Mutating a minibinder against a YlbF family regulator

The target is a YlbF family regulator from a Clostridiales bacterium.

Target sequence: MPEEKTTETAILQMAGSLGRLIREDERYAKLTAAQNAYREDEELNRLIAEYNAQQTALSAAYAEKDRDNDAIRSIDARINTLYMEITENENYKNYVEAKELFDALISEVNDEIMFNITGEYPHHCGGECSGCSGCG

Starting binder sequence: NSESEMQRAMRLFERVVFELAEEVEENKDAEALLEKVKEFREKLKRYKEEADENYERTGLPSDQFRLNRLRVFKEILENDIKYLEERLEEQ

The predicted pose of the binder on its target:
Amino acid sequence: MPEEKTTETAILQMAGSLGRLIREDERYAKLTAAQNAYREDEELNRLIAEYNAQQTALSAAYAEKDRDNDAIRSIDARINTLYMEITENENYKNYVEAKELFDALISEVNDEIMFNITGEYPHHCGGECSGCSGCG
Amino acid sequence: NSESEMQRAMRLFERVVFELAEEVEENKDAEALLEKVKEFREKLKRYKEEADENYERTGLPSDQFRLNRLRVFKEILENDIKYLEERLEEQ
């Protein structure tokens, strides 16, 4: 017998073929493009940086011995406004949507693998799971 | 849906954190308030653990923002606890 690890080699070759197919899937291309647009959006990056800075400022304001309640309310209001602007940004939304679609593909691939190993599709515990013990 | 439920939970945590901070500032019963703040800190720690698991699963920026906000809420509660403990030591 030329190879004593023939089954292991076949498993890894199939995994590699699967990876190449996923790489060529339109969902991966869209995720990559959306991720680049997300990273390169200067206005979005500015909003996120301010959001994080305001969160730190809020914590510091509460640590002051003589708290300025007007400043605290102003910081909190700005944080909420920034969150709305960030989550409504088109590049942010496109990235989130593309990520969710790609992750759904990966989940379906994993489910199919598990079905062919165990004979059962795995039970998924999205926000609907009650008493679920095998989410994943 | 799961995102809507998480947004509601975050608003509830925010409301309680700020209400507790106001009670601390108003100089109410320090011993009773300290117990209340510590109890809520434990609830927030449990929720943060769940949020960590969600982020590990999803990798979404919204989950990262949620974690950052929970970290700040925890810092606020820790400051409240420190303030109350100092007041009780002065009695």

Every structure and every judgment about binding here comes from computation rather than experiment.

1. The combination of F18Y, E25K, R69W and V72F in the binder is expected to lower affinity sharply relative to the starting design, which serves as the reference. Originally, binder Phe18 rests against target Leu58, Tyr62 and Asp76, and binder Glu25 hydrogen-bonds to target Asn69. Binder Arg69 bonds to target Gln55 and forms a salt bridge with Asp76, while binder Val72 lies against target Gln55 and Ser59. The variant cannot be placed reliably on the target. Lost charge pairing and crowding by larger rings are plausible causes, but no single mutation can be blamed. The reference stays.

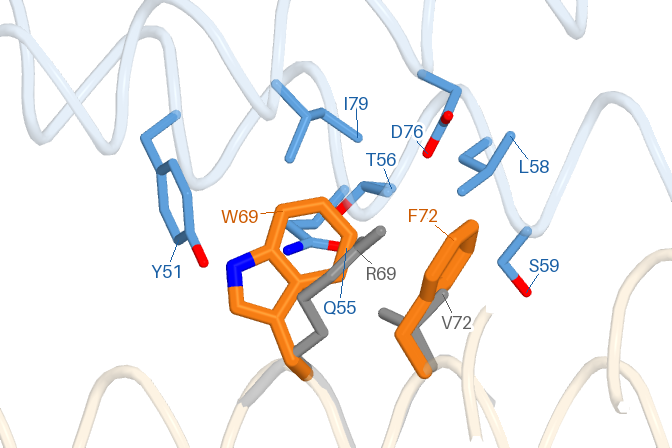
R69W and V72F are laid onto the earlier design's pose near target Gln55, Ser59 and Asp76, with old side chains gray, new ones orange and target residues blue. Here and below, any dashes link polar atoms that lie close in one sampled model; some don't hold up in repeat predictions, and the text doesn't count them.

2. The L60Y variant is predicted to bind the target more avidly than the reference. Leu60, in a binder loop, lies against target Val96, Lys99 and Glu100. Tyrosine keeps the packing on Lys99 and Glu100 and adds a hydrogen bond to target Asp103, while binder Pro61 takes up the contact with Val96. The ring probably suits this charged patch because it covers the carbon stems of the side chains while offering a hydroxyl to a carboxylate. L60Y is carried forward.

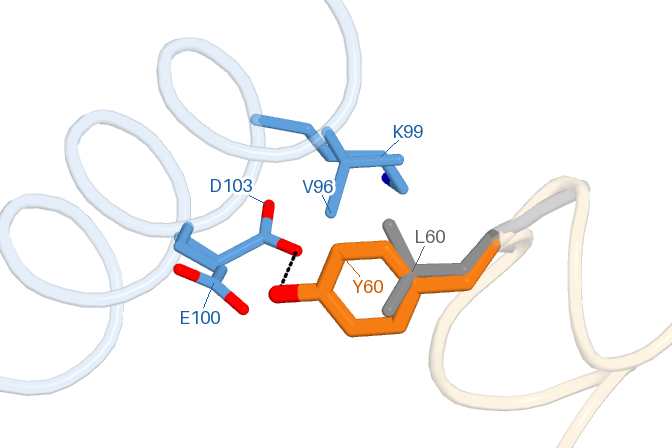
L60Y is shown with target Val96, Lys99, Glu100 and Asp103.

3. With D80Y in place, the target is predicted to be engaged less well than by the reference. Asp80, on the binder's third helix, forms a salt bridge with target Arg67. Tyrosine instead leans on target Tyr62 and Arg67, and this neutral packing apparently fails to repay the loss of an opposite charge beside the arginine. Asp80 is kept.

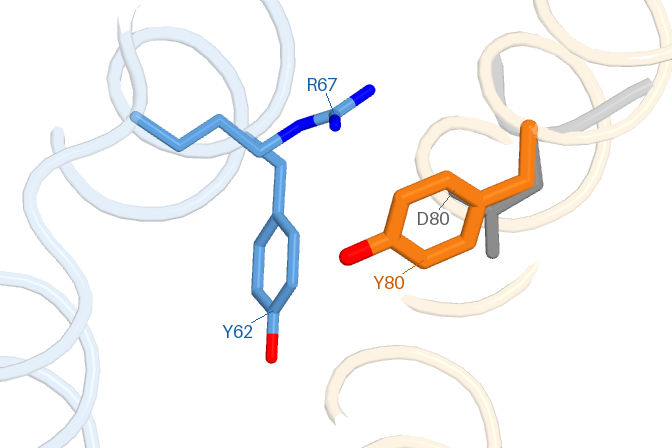
D80Y is shown with target Tyr62 and Arg67.

4. If V17I is tested, it should come out level with the reference. Position 17 lies on the binder's first helix, and neither valine nor isoleucine makes lasting contact with the target, so the extra carbon presumably has nothing to cover at the interface. The mutation is not adopted.

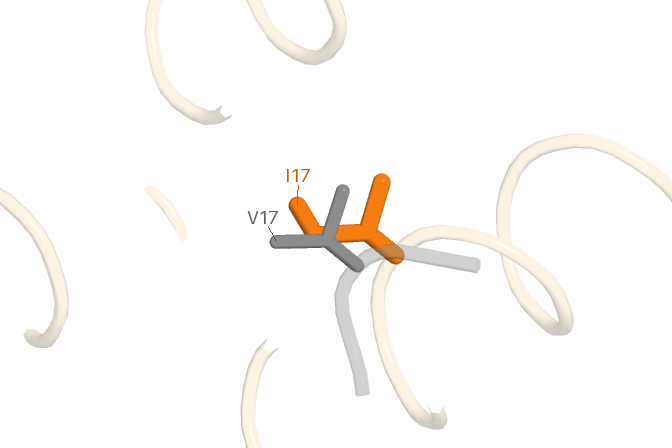
V17I is shown with no target residue close enough to be drawn.

5. F18Y alone in the binder is expected to lower affinity for the target. Both rings pack from the first helix against target Tyr62 and Asp76, and tyrosine adds a hydrogen bond to Asp76. Elsewhere, binder Ser62 loses its backbone hydrogen bond to target Tyr92, and binder Arg69 loses its packing on target Ile79. A new hydrogen bond need not be a net gain: the hydroxyl must shed water, and accommodating it may shift the binder. Phe18 stays.

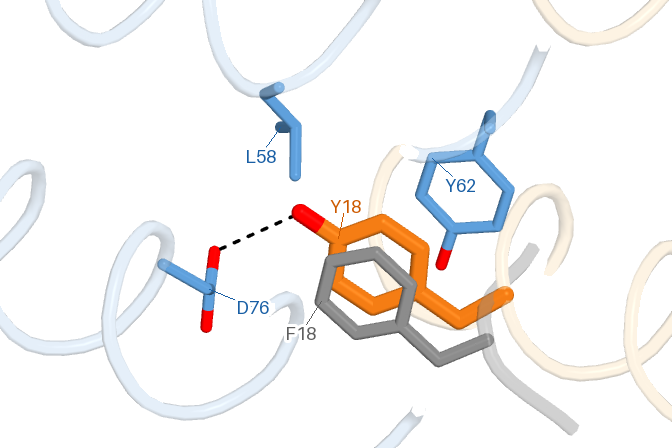
F18Y is shown with target Leu58, Tyr62 and Asp76.

6. The F65W variant is predicted to bind less avidly than the reference. Phe65, on the binder's third helix, sits among target Ile48, Tyr51, Tyr83, Ile86 and Tyr92, with a backbone hydrogen bond to Tyr51. Tryptophan gives up that bond and the Tyr83 contact, and the bond from binder Tyr60 to target Asp103 also disappears. The larger indole seems to fit this hydrophobic pocket poorly enough to disturb its neighbors. Phe65 is retained.

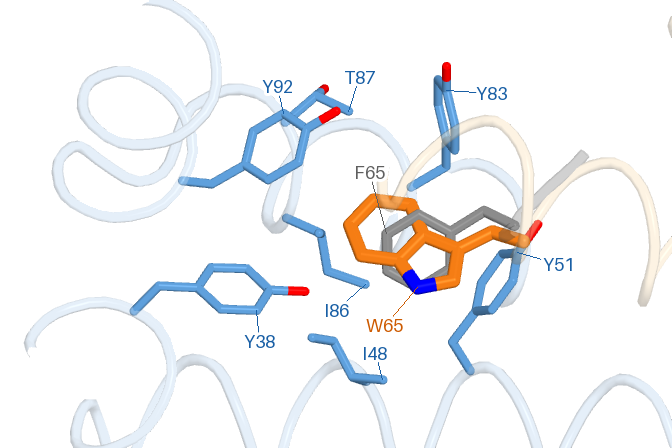
F65W is shown with target residues including Ile48, Tyr51, Tyr83, Ile86 and Tyr92.

7. With E3A, R41Y, N79H and Y83F in place, the target is predicted to be engaged better than by the reference. On the binder's third helix, Asn79 bonds to the backbone of target Tyr62, whereas histidine bonds to both the backbone and side chain of target Ser59 and rests on Tyr62 and Ala63. Nearby, binder Phe83 only grazes target Lys65. Binder position 3 loses a faint contact with target Tyr83, and binder position 41 has no lasting contact before or after. Histidine, a ring that can both pack and hydrogen-bond, is a plausible contributor, but this round does not isolate it. All four mutations enter the reference.

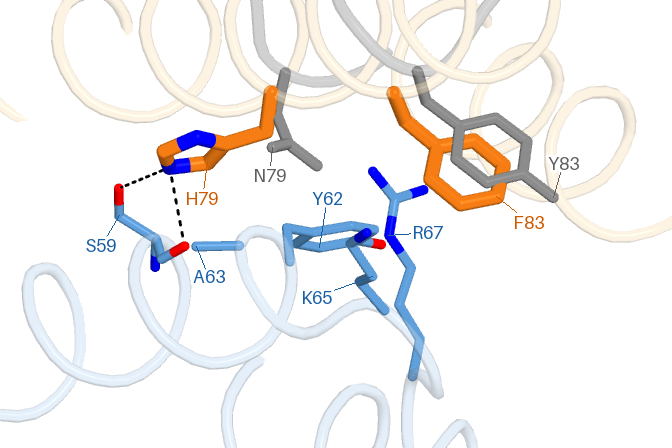
N79H and Y83F are shown with target Ser59, Tyr62, Ala63, Lys65 and Arg67.

8. If N68V is tested, it should come out ahead of the reference. Asn68, on the binder's third helix, hydrogen-bonds to target Asn52. Valine trades that bond for packing against target Tyr51 and Gln55, and binder Arg69 regains a hydrogen bond to Gln55 that lapsed in the previous round. Covering this surface with a compact nonpolar group is probably worth more than a polar bond for which water competes. N68V is carried forward.

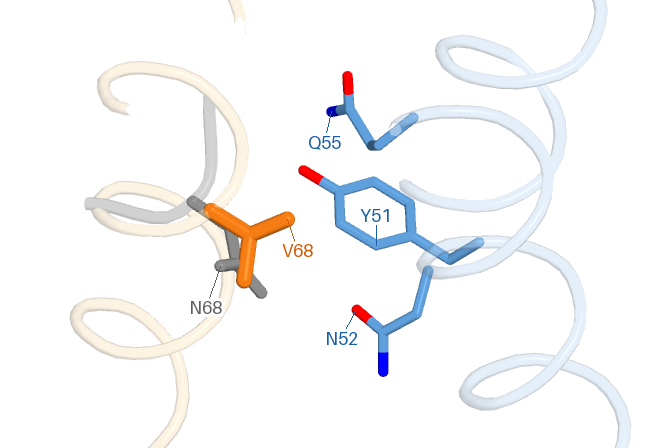
N68V is shown with target Tyr51, Asn52 and Gln55.

9. Together, E14A and R15D in the binder are expected to lower affinity for the target. Glu14, on the first helix, lies near the like charge of target Asp76, and alanine removes that encounter without making a contact of its own. Position 15 has no lasting contact in either form. Farther away, binder Arg69 loses its bond to target Gln55, and binder Glu75 and His79 lose some of their contact with target Ser59. The local contacts do not explain the result, and neither mutation is kept.

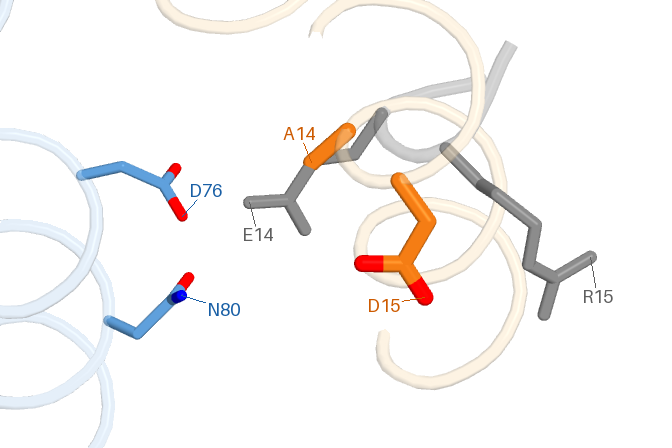
E14A and R15D are shown with target Asp76 and Asn80.

10. The E25D variant is expected to bind about as well as the reference. Glu25, on the binder's first helix, lies against target Arg67 and hydrogen-bonds to Asn69. The shorter aspartate still touches Arg67 and exchanges the hydrogen bond for a salt bridge to that arginine. The trade appears even, and the reference keeps Glu25.

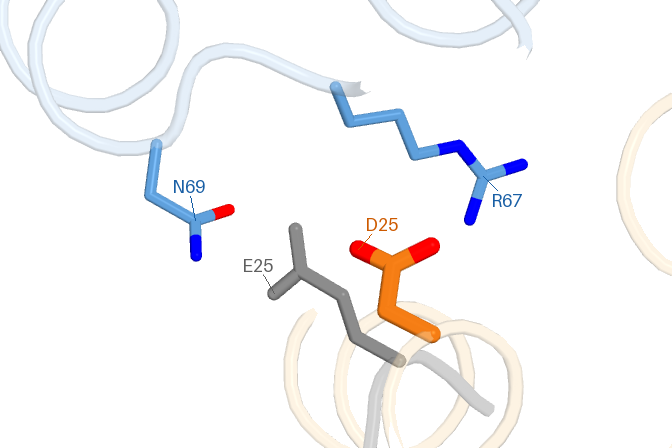
E25D is shown with target Arg67 and Asn69.

11. With E75R in place, predicted binding is weaker than that of the reference. Glu75, on the binder's third helix, packs against target Ser59 and hydrogen-bonds to it, whereas arginine hardly reaches it. Binder Ile76 also parts from target Leu58, and binder His79 loses its contacts with target Tyr62 and the Ser59 backbone. The longer, oppositely charged side chain may unsettle this whole stretch of helix. Glu75 stays.

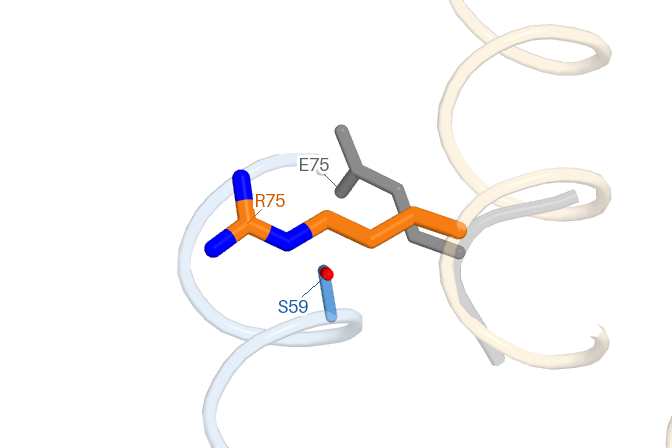
E75R is shown with target Ser59.

12. If F18K, P61L, I76F and F83L are tested together, the variant should come out behind the reference. Binder Lys18 forms a salt bridge with target Asp76 but gives up the ring's packing on Tyr62 and Asp76. On the third helix, binder Leu61 lacks proline's contact with target Val96, and binder Phe76 meets target Leu58 and Tyr62 as isoleucine does. Binder Phe83 now rests on target Ala63 and Arg67 in the reference, whereas leucine only brushes Arg67. Lost packing may outweigh the new charge pair, although the effects cannot be separated. None is adopted.

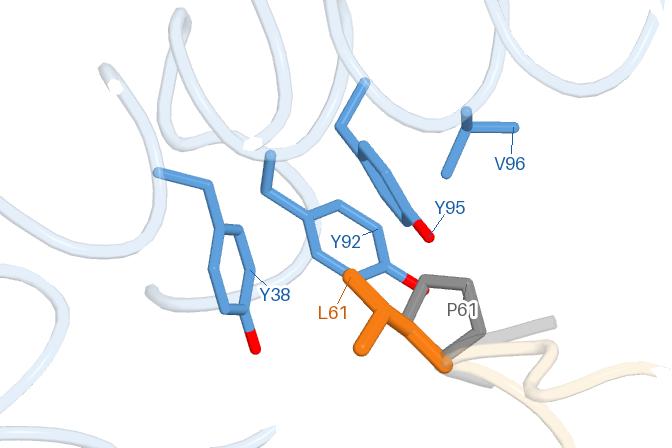
P61L is shown with target Tyr38, Tyr92, Tyr95 and Val96.

13. P61Q in the binder is expected to lower affinity for the target. Pro61, at the start of the third helix, nestles among target Tyr38, Tyr92, Tyr95 and Val96, and glutamine keeps only Tyr95. Proline's compact, rigid ring often packs well on aromatic faces, and a flexible polar chain seems a poor substitute. The contact lost by leucine in round 12 also fits a preference for proline's shape. Pro61 is retained.

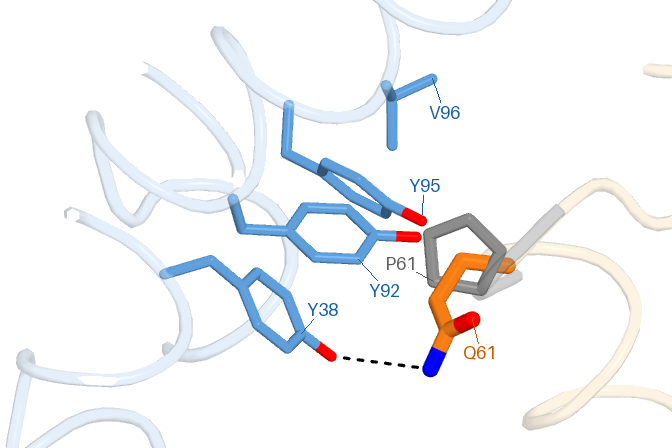
P61Q is shown with target Tyr38, Tyr92, Tyr95 and Val96.

14. The variant carrying A21G and V72T is predicted to bind more avidly than the reference. On the binder's first helix, Ala21 rests on target Tyr62, while glycine only skims Tyr62 and Arg67. On the third, Val72 lies against target Gln55, Leu58 and Ser59. Threonine, similar in shape, keeps Gln55 and Leu58 and adds a hydrogen bond to Gln55. Binder Glu14 also gains a bond to target Asn80, and binder Tyr60 settles against target Val96. The new hydroxyl, the room left by glycine, or both may be responsible. Both mutations are carried forward.

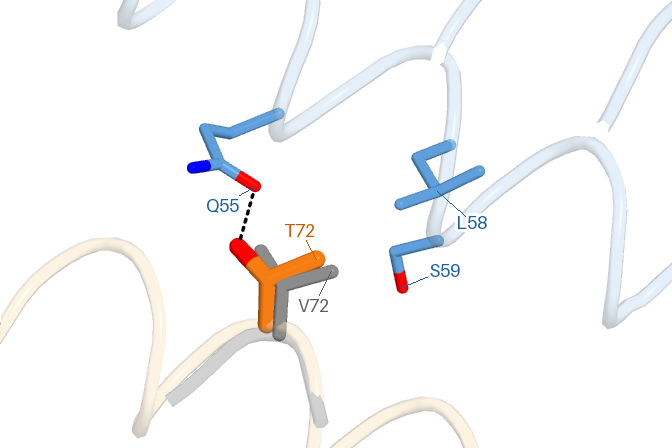
V72T is shown with target Gln55, Leu58 and Ser59.

15. With E14I, F18V, Y60M and E75T in place, the target is predicted to be engaged far less well than by the reference. Binder Ile14 touches target Tyr62 but lacks glutamate's bond to Asn80. Binder Val18 makes only glancing contacts where phenylalanine covers target Tyr62, Ile72 and Asp76. Binder Met60 keeps target Val96 and Lys99 but loses Glu100 and Asp103. Binder Thr75 touches target Ser59 without bonding to it, and binder His79 loses its bonds there too. The large decline probably reflects losses accumulating across the interface, and the reference is unchanged.

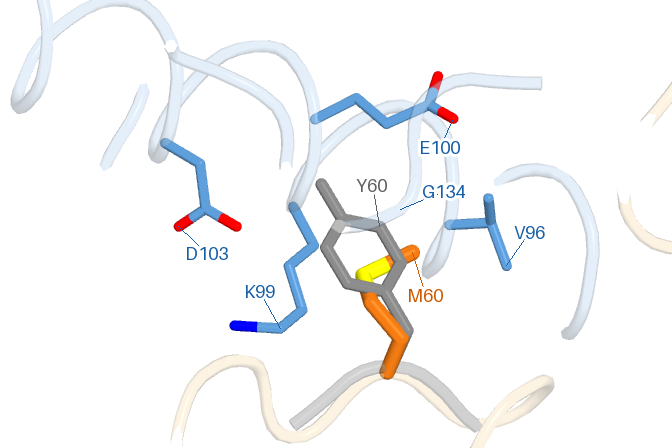
Y60M is shown with target residues including Val96, Lys99, Glu100 and Asp103.

16. If Q7N is tested, it should come out level with the reference. Gln7, early in the binder's first helix, has no persistent contact, and asparagine merely grazes target Tyr83. Exchanging one amide for another at the periphery seems to matter little, and Gln7 stays.

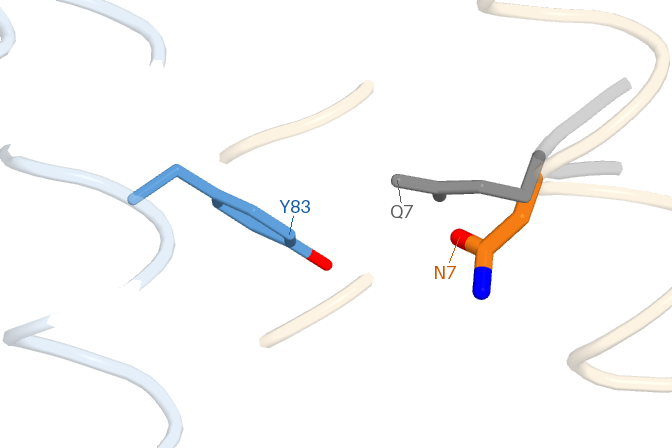
Q7N is shown with target Tyr83.

The best design overall is that of round 14, which is predicted to bind far better than the starting design and has a confidently modelled interface. It carries E3A, A21G, R41Y, L60Y, N68V, V72T, N79H and Y83F.

Final binder sequence: NSASEMQRAMRLFERVVFELGEEVEENKDAEALLEKVKEFYEKLKRYKEEADENYERTGYPSDQFRLVRLRTFKEILEHDIKFLEERLEEQ

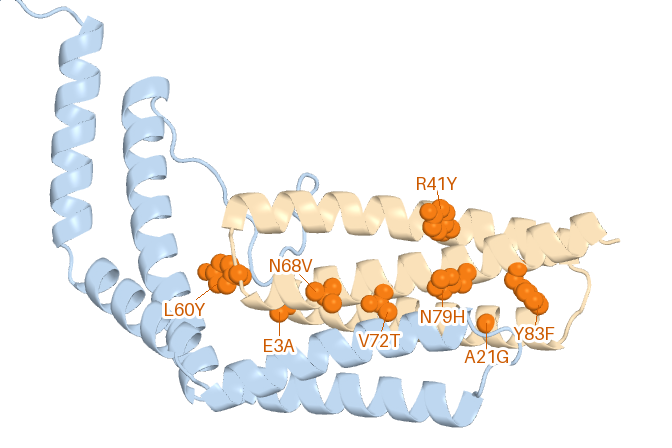
The final complex is shown with the target pale blue, the binder pale orange and the side chains that differ from the start as orange spheres.

The predictions favor a binder whose third helix carries most of the interface, with side chains of closely matched size. Binder Pro61 and Phe65 suit the target's tyrosine-rich hydrophobic surface, Val68 covers target Tyr51 and Gln55, and binder Ile76 covers target Leu58 and Tyr62. Outside that helix, the predictions favor phenylalanine at binder position 18 and, at loop position 60, a tyrosine able to reach target Asp103.

Polar groups are favored where they meet a suitable partner: binder Glu75 with target Ser59, binder Asp80 with target Arg67, and probably binder Arg69 with target Asp76. Binder Thr72 and His79 combine packing with hydrogen bonding, although each is supported only in combination with other mutations. The predictions argue against a larger ring at binder position 65, a hydroxyl on the ring at 18, a flexible polar chain at 61, a charge reversal at 75 and loss of the acid at 80. Conservative changes at binder positions 7, 17 and 25 are expected to make little difference.